Engineer: The target is endoribonuclease YoeB from Lactobacillaceae: MNKEFTINGWKDYIWYEENSKKDLKRVNKLIKSISRTPYEGLGKPEPLHGDFSGYWSRRVNEKDRIVYKAINNKIIILACRTHYE

The starting antibody Fv, numbered sequentially along each chain, is: VH: QVQLVQSGAEVKKPGSSVKVSCKASGGSLSKYPTSWVRQAPGQGLEWMGGIIPIFDTINYAQKFQGRVTITADESTSTAYMELSSLRSEDTAVYYCARELTAKSPSTRSNIYNLYIWGQGTTVTVSS VL: QSALTQPASVSASPGQSITISCTGTSSDFGGDSTVSWYQQHPGKAPKLLIFDNSKRASGVSHRFSGSKSGNTASLTISGLQAEDEADYYCASYGFVIRAVFGTGTKVTVL

Co-folded model of the target and the binder:
């Protein structure tokens, strides 16, 4: 599926590129998994609720999540470094 | 310092295609968003589309959907834009432009949208 | 996709201030969308002045400032100088590789 990054999603991605090569490798694997199978696969896919209904998350590490939505044969990445509580 | 060097001017007949190249020197195109922007004589800037090569992410402006093809060759650090079914109104200068980012250890990184520009490629479509 | 709306031209004398408006829809300016501003002298490629709505690019004079409120962005040039005579474009970015340019504004220094 084609991938699009919101401005904040891309800023998060570039933050990993500049600050944590280990986590960047993980993020790249997760984005690939999301593109192939949006609702299953790597990183414990979970649907979000409330104001984020229709969005999903994948775990990058203990703190950080990728938040994304699959719509119109696209994956929209809203964040890559969101602390979900 | 990264520079974007574009292919030379072209004169084309209506109905043909043109393919413009944009080579990065002193850097890479791999992870950097690269866009194509055109400007007809006496007119404004018009975004045509863009690519993030590492993700094969490609977006086109609706106006050009179906006529424009944007690709990249990471081994030569070169992006390409091909416009088909040319008409006289496609006469323009075609620019490639690349994002620049600045490091920020404690916050989100600064993203300079379309910071580095090629010199432009003049395409003239005439009968 | 409609271009963002800018005035066609603005004129002022050296030393004066001008403000260029840039108006779009809520889809152009909503969410985490950002606005950039570009200066273009005749025969040259555009030069980035402002990014992220209000941040100056490296080496850009403090005479240039940007803001965004609602569906309107503004570029202000203070202490107008002869070399500021150029075309100016706003652009909105809702996604990393999806931009909409404004119609452009010719600035004339009288």
């Amino acid at each position: 599926m084609n991938k699009e990054f919101t401005i904040n999603g891309w800023k998060d991605y570039i933050w990993y590129e500049e600050n944590s090569k280990k986590d960047l490798k993980r993020v790249n694997k997760l984005i690939k998994s999301i593109s192939r199978t949006p609702y299953e696969g790597l990183g414990k896919p979970e649907p979000l609720h409330g104001d984020f209904s229709g969005y999903w998350s994948r775990r990058v590490n203990e703190k950080d999540r990728i938040v994304y939505k699959a719509i119109n044969n696209k994956i929209i990445i809203l964040a890559c470094r969101t602390h979900y509580e | 310092q990264v520079q974007l060097v574009q292919s030379g001017a072209e004169v084309k007949k209506p109905g043909s295609s043109v393919k413009v190249s944009c080579k990065a020197s002193g850097g890479s195109l791999s992870k950097y968003p690269t866009s194509w922007v055109r400007q007809a004589p006496g007119q404004g800037l018009e975004w045509m589309g863009g690519i993030i090569p590492i993700f094969d992410t490609i977006n086109y402006a609706q106006k050009f959907q179906g006529r424009v093809t944007i690709t990249a060759d990471e081994s030569t650090s070169t992006a390409y834009m091909e416009l088909s079914s040319l008409r006289s109104e496609d006469t323009a200068v075609y620019y490639c432009a690349r994002e620049l980012t600045a490091k920020s250890p404690s916050t989100r990184s600064n993203i300079y949208n379309l910071y580095i520009w090629g010199q432009g490629t003049t395409v003239t479509v005439s009968s | 996709q409609s271009a963002l709306t800018q005035p066609a031209s603005v004129s002022a004398s050296p030393g004066q201030s001008i403000t260029i408006s840039c108006t779009g829809t809520s889809s152009d300016f909503g969410g985490d969308s950002t606005v950039s501003w570009y200066q273009q002298h005749p025969g040259k490629a555009p030069k980035l002045l402002i990014f992220d709505n209000s941040k100056r690019a490296s080496g850009v004079s403090h005479r240039f400032s940007g803001s965004k409120s609602g569906n309107t962005a503004s570029l202000t040039i203070s202490g107008l100088q002869a070399e500021d005579e150029a075309d100016y474009y706003c652009a909105s970015y809702g996604f990393v590789i999806r931009a909409v340019f404004g119609t452009g504004t010719k600035v004339t220094v009288l």

All structures and outcomes here are computed predictions, with nothing measured in a lab.

Heavy-chain P33 rests on target W10, while heavy-chain S109 touches target I14 and hydrogen-bonds to E18. Tell me if P33V with S109E compromises binding.

Analyst: Yes, predicted binding is severely compromised. No reliable pose emerges, so contacts can't explain it, though the new glutamate may repel target E18.

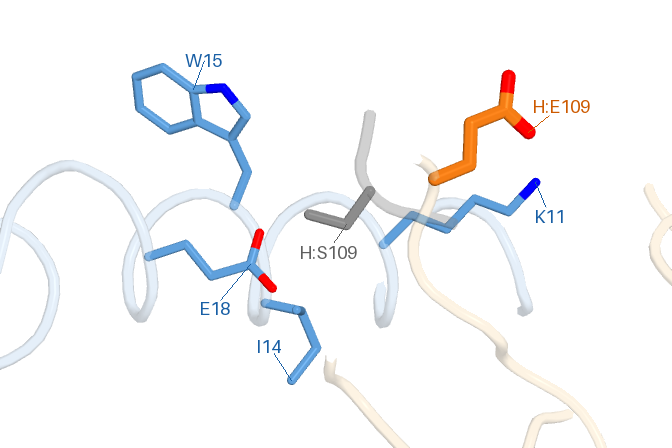
Heavy-chain S109E, overlaid on the earlier design's pose, with the old side chain gray, the new one orange, and target K11, I14, W15 and E18 blue. Only one of the repeated predictions is pictured each time, with dashes for its possible hydrogen bonds; a bond that most other predictions lack is treated as absent in the text.

Engineer: At those same heavy-chain positions, is the P33A and S109T variant going to bind worse?

Analyst: Yes, it's predicted to be worse. Alanine loses target W10, and threonine keeps I14 but drops the E18 bond. Light-chain D32 also loses its bond to target N8. Either substitution could be responsible.

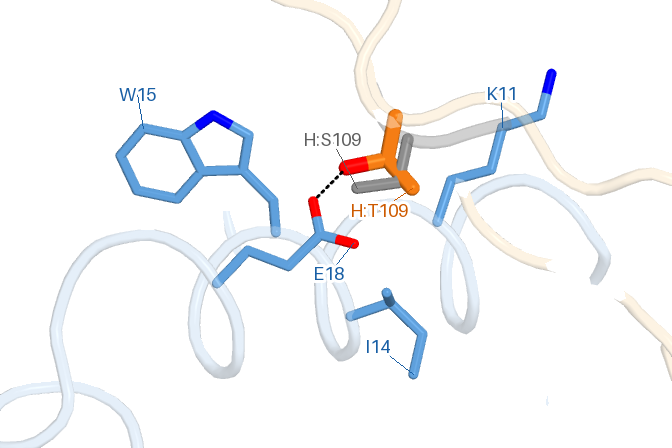
Heavy-chain S109T beside target K11, I14, W15 and E18.

Engineer: Heavy-chain R108 lies against target N8 and K11 and forms a salt bridge with D12. If heavy-chain R108W and P33M went in, would the complex be more or less stable?

Analyst: Much less stable, by prediction, with no dependable pose. Either bulky replacement might crowd the interface.

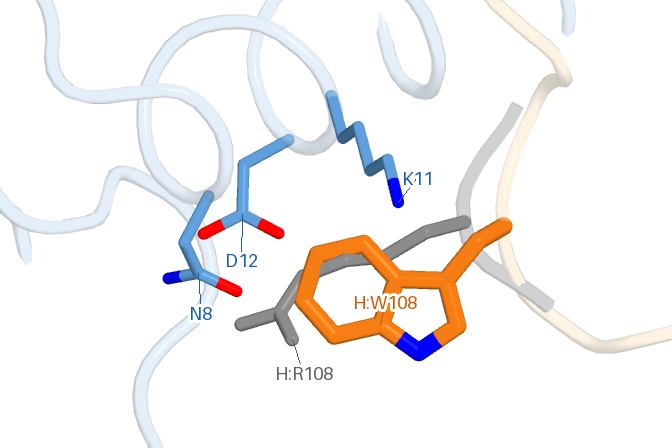
Heavy-chain R108W near target N8, K11 and D12.

Engineer: Heavy-chain F55 nestles among target K3, F5, W10, Y13 and I31, and the heavy-chain S104 backbone bonds to target W15. Do F55T and S104F compromise binding?

Analyst: Yes, modelled binding weakens. Threonine makes a backbone bond to target K3 but packs against only F5 and Y13, while the new phenylalanine grazes E18. Three hydrogen bonds elsewhere disappear. The largely hydrophobic patch probably prefers a ring to a small polar group.

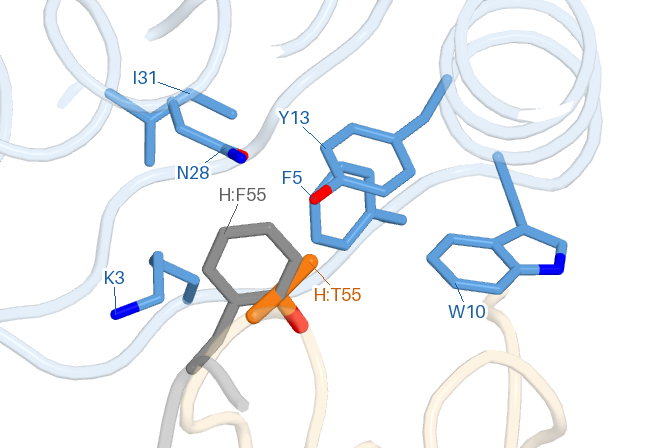
Heavy-chain F55T among target K3, F5, W10, Y13 and I31.

Engineer: Light-chain D52 forms a salt bridge with target K11, and light-chain Y93 brushes target I7. Will D52T with Y93L bind worse?

Analyst: Yes, worse in the prediction. Leucine still brushes target I7, but threonine loses the salt bridge, a plausible cause. Some contacts with target W10 and T6 go too.

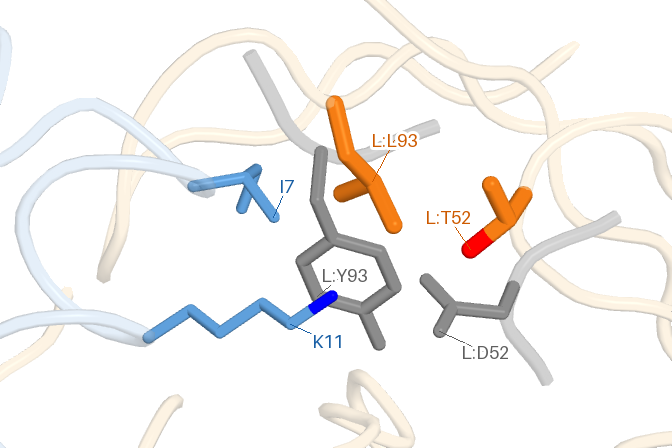
Light-chain D52T and Y93L with target I7 and K11.

Engineer: Heavy-chain T101 sits against target I14. With heavy-chain T101K and P33Y, would the complex be more or less stable?

Analyst: It's expected to be far less stable, and there's no trustworthy pose. Every variant replacing heavy-chain P33 has lost ground, suggesting proline's compact ring suits target W10, though each carries a second substitution.

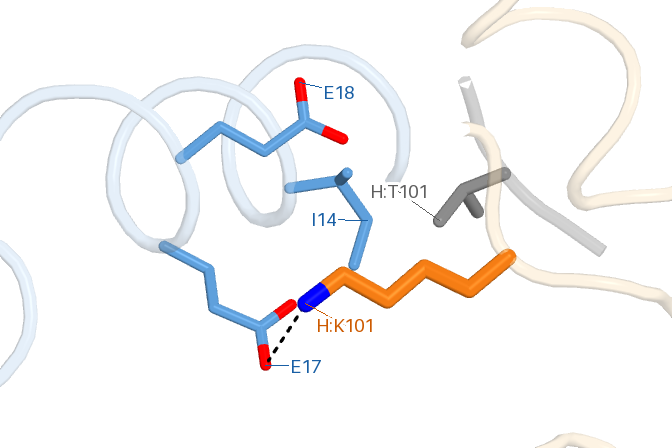
Heavy-chain T101K near target I14, E17 and E18.

Engineer: Heavy-chain T57 touches target K3 and bonds to its backbone, while light-chain F95 lies on target F5 and T6. Tell me if T57S with F95G compromises binding.

Analyst: It doesn't; it strengthens predicted binding, and both substitutions carry forward in the best design so far. Serine keeps the backbone bond, glycine only skims target F5, T6 and I7, and heavy-chain N59 loses its bond to target E4. These contacts don't explain the gain, though smaller side chains might ease crowding.

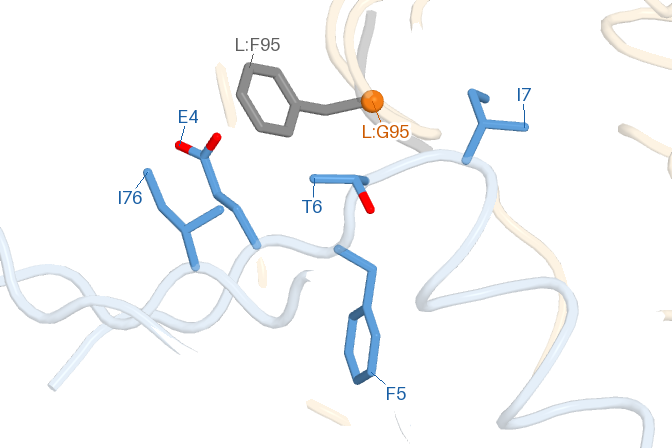
Light-chain F95G beside target E4, F5, T6 and I7.

Engineer: Heavy-chain K31 forms a salt bridge with target E17. Light-chain V96 touches target W10 and pairs backbones with F5. Is a K31Y and V96Y variant going to bind worse?

Analyst: Yes, computed binding is worse. Heavy-chain Y31 contacts target Y13, E17 and L24, and light-chain Y96 keeps valine's contacts and adds target I7. The extra packing may not repay the lost salt bridge.

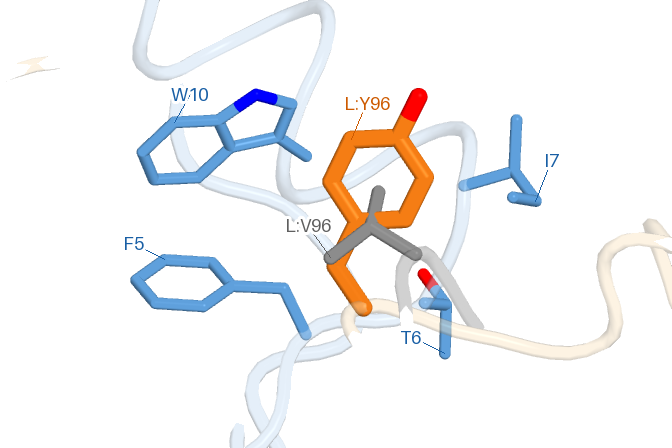
Light-chain V96Y with target F5, T6, I7 and W10.

Engineer: The heavy-chain I58 backbone bonds to target N2, and light-chain G31 has no lasting contact. Would I58T and G31R make the complex more or less stable?

Analyst: More stable, by prediction, so both join the best design so far. Threonine keeps the backbone bond, and arginine hydrogen-bonds to the backbone of target D51. Heavy-chain R108 gains a bond to target N8 and light-chain D32 reaches target L78, although some W10 contacts and a T6 bond vanish. Arginine's reach may supply a new anchor, but threonine could contribute too.

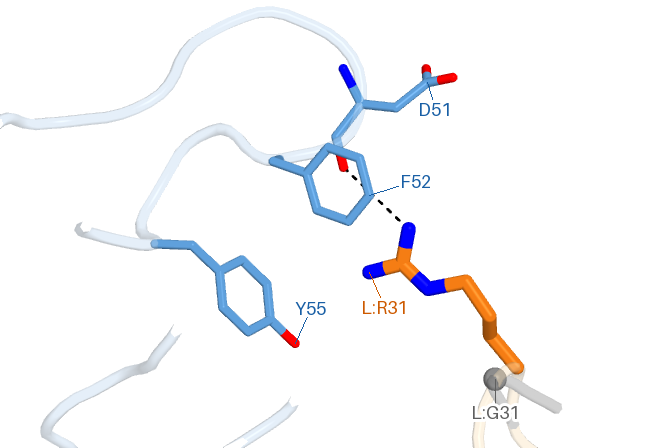
Light-chain G31R near target D51, F52 and Y55.

Engineer: Heavy-chain K31 now only grazes target W10 and E17, while heavy-chain R108 engages target N8, K11 and D12. Do K31R and R108T compromise binding?

Analyst: No, predicted binding is about the same, and neither is kept. Arginine forms a salt bridge with target E17, while threonine retains only K11. One bridge may offset the other, or neither may matter much.

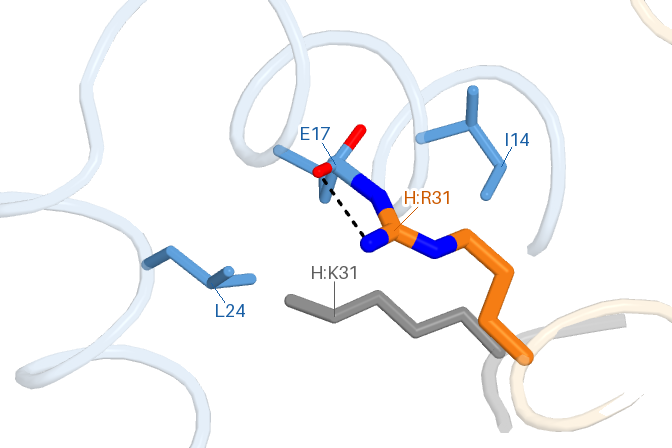
Heavy-chain K31R beside target I14, E17 and L24.

Engineer: Heavy-chain N59 brushes target E4, and the heavy-chain T107 backbone bonds to target W15. Will N59L with T107H bind worse?

Analyst: Yes, far worse in the prediction. Leucine presses against target E4, and histidine holds no steady contact. Heavy-chain E99 regains a bond to target W10, but the light chain loses contacts with target I7 and L78. A nonpolar group beside glutamate may be unfavorable, as may losing the target W15 bond.

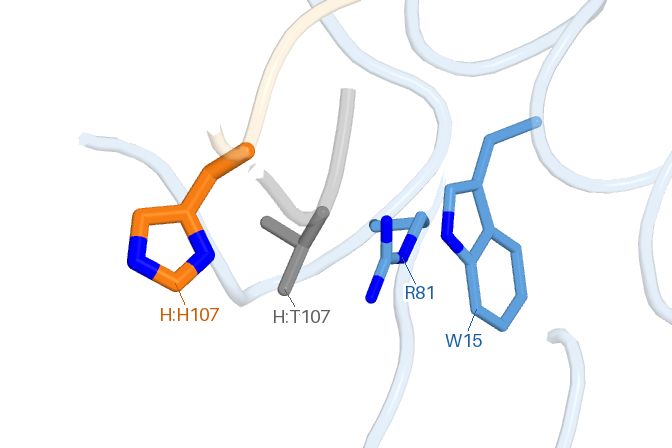
Heavy-chain T107H with target W15 and R81.

Engineer: Heavy-chain S57 touches target K3 and bonds to its backbone, and the heavy-chain T58 backbone bonds to target N2. With S57N and T58I, is the complex more or less stable?

Analyst: Much less stable, as modelled. Asparagine keeps serine's contacts and heavy-chain F55 regains target W10, but isoleucine loses the N2 bond. Isoleucine makes that bond in earlier designs, so the combination may shift the backbone. The contacts hardly explain so large a drop.

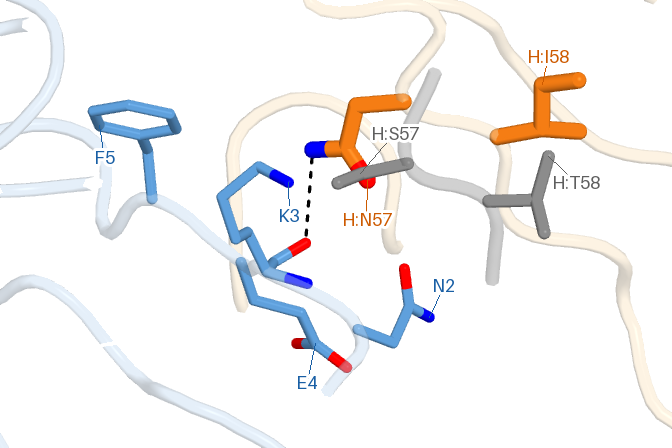
Heavy-chain S57N and T58I along target N2, K3, E4 and F5.

Engineer: Heavy-chain I52 rests against target F5 and W10, and heavy-chain N113 skims target I7. Tell me if I52V with N113S compromises binding.

Analyst: Yes, predicted binding falls sharply. Valine keeps only target W10, and serine has no lasting contact. Heavy-chain Y112 takes over from heavy-chain I111 against target W10 and K11, and heavy-chain S109 loses its bond to target E18. Shortening either side chain may let the third heavy-chain loop rearrange.

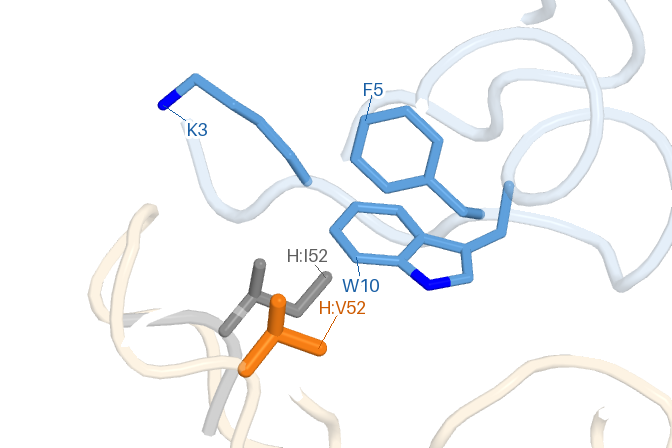
Heavy-chain I52V near target K3, F5 and W10.

Engineer: Heavy-chain D56 just reaches target N2, and heavy-chain R108 still engages target N8, K11 and D12. Is D56Y with R108S going to bind worse?

Analyst: No, about equally by prediction, so the best design so far stands. Tyrosine also just reaches target N2, and serine keeps only K11. Again the target D12 salt bridge goes without evident cost, suggesting it's dispensable.

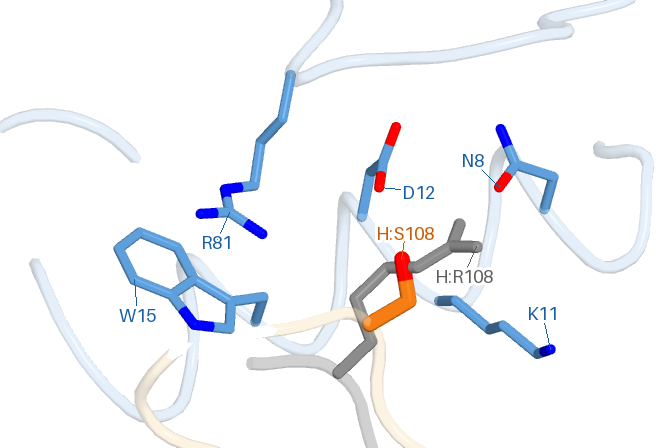
Heavy-chain R108S beside target N8, K11, D12 and W15.

Engineer: Light-chain R31 bonds to the target D51 backbone, and light-chain I97 makes no persistent contact. Would R31F and I97D leave the complex more or less stable?

Analyst: Far less stable is the prediction, with no reliable pose to inspect. A phenylalanine side chain can't donate that hydrogen bond, and aspartate might disturb its own loop.

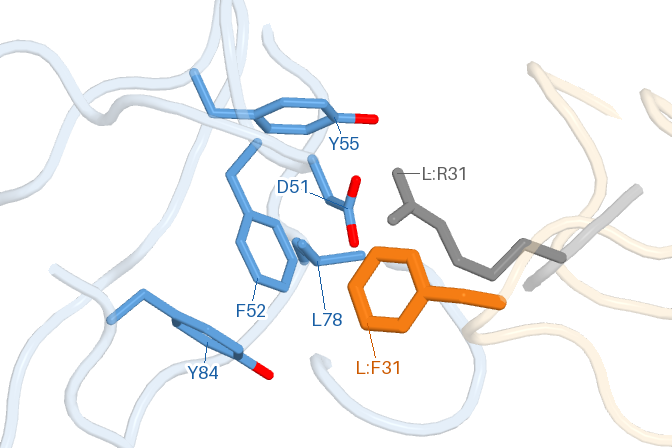
Light-chain R31F among target D51, F52, Y55, L78 and Y84.

Engineer: Heavy-chain K103 lightly touches target E18, as heavy-chain N59 does target E4. Does K103R with N59L compromise binding?

Analyst: Yes, computed binding suffers greatly, although arginine forms a salt bridge with target E18. Leucine again meets target E4, and the same light-chain contacts with target I7 and L78 disappear. That repetition points toward heavy-chain N59L without isolating it.

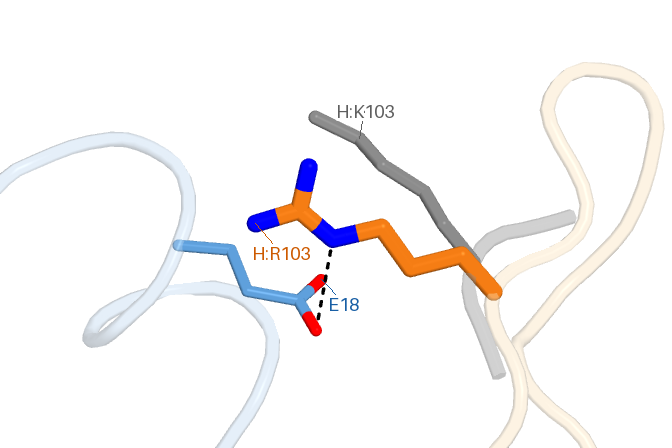
Heavy-chain K103R with target E18.

Engineer: Which design is best overall?

Analyst: The one with heavy-chain T57S and I58T and light-chain G31R and F95G. It's predicted to bind far better than the start, with moderate confidence in its interface: VH: QVQLVQSGAEVKKPGSSVKVSCKASGGSLSKYPTSWVRQAPGQGLEWMGGIIPIFDSTNYAQKFQGRVTITADESTSTAYMELSSLRSEDTAVYYCARELTAKSPSTRSNIYNLYIWGQGTTVTVSS VL: QSALTQPASVSASPGQSITISCTGTSSDFGRDSTVSWYQQHPGKAPKLLIFDNSKRASGVSHRFSGSKSGNTASLTISGLQAEDEADYYCASYGGVIRAVFGTGTKVTVL

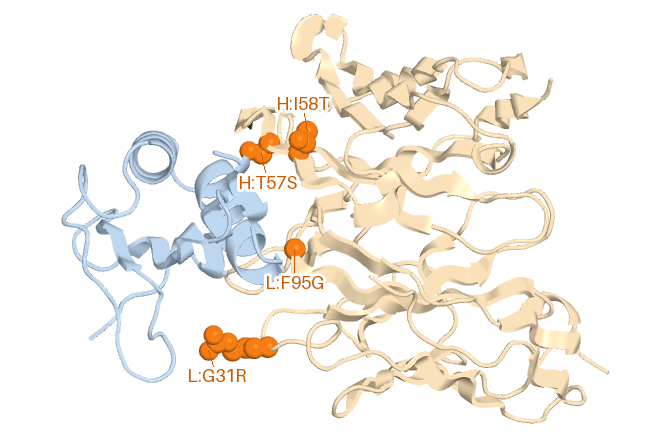
The whole final complex, target pale blue and binder pale orange, with side chains that differ from the start as orange spheres.

Engineer: What does this target want from a binder?

Analyst: The predictions favor fitted hydrophobic packing around target F5, I7, W10 and Y13: compact proline at heavy-chain 33, an aromatic ring at heavy-chain 55, and branched side chains at heavy-chain 52 and 111 and light-chain 96. Along the target's N2 to F5 strand, they favor hydrogen bonds involving the backbone, small polar residues at heavy-chain 57 to 59, and glycine at light-chain 95. Light-chain D52 supplies an acid for target K11, and light-chain R31 a long donor for the target D51 backbone. Heavy-chain 108 appears to tolerate serine or threonine.

Because the substitutions come in pairs, these preferences are inferences. The predictions argue against replacing heavy-chain P33, shrinking heavy-chain I52 or F55, putting leucine against target E4, and assuming that an added contact or salt bridge improves a design.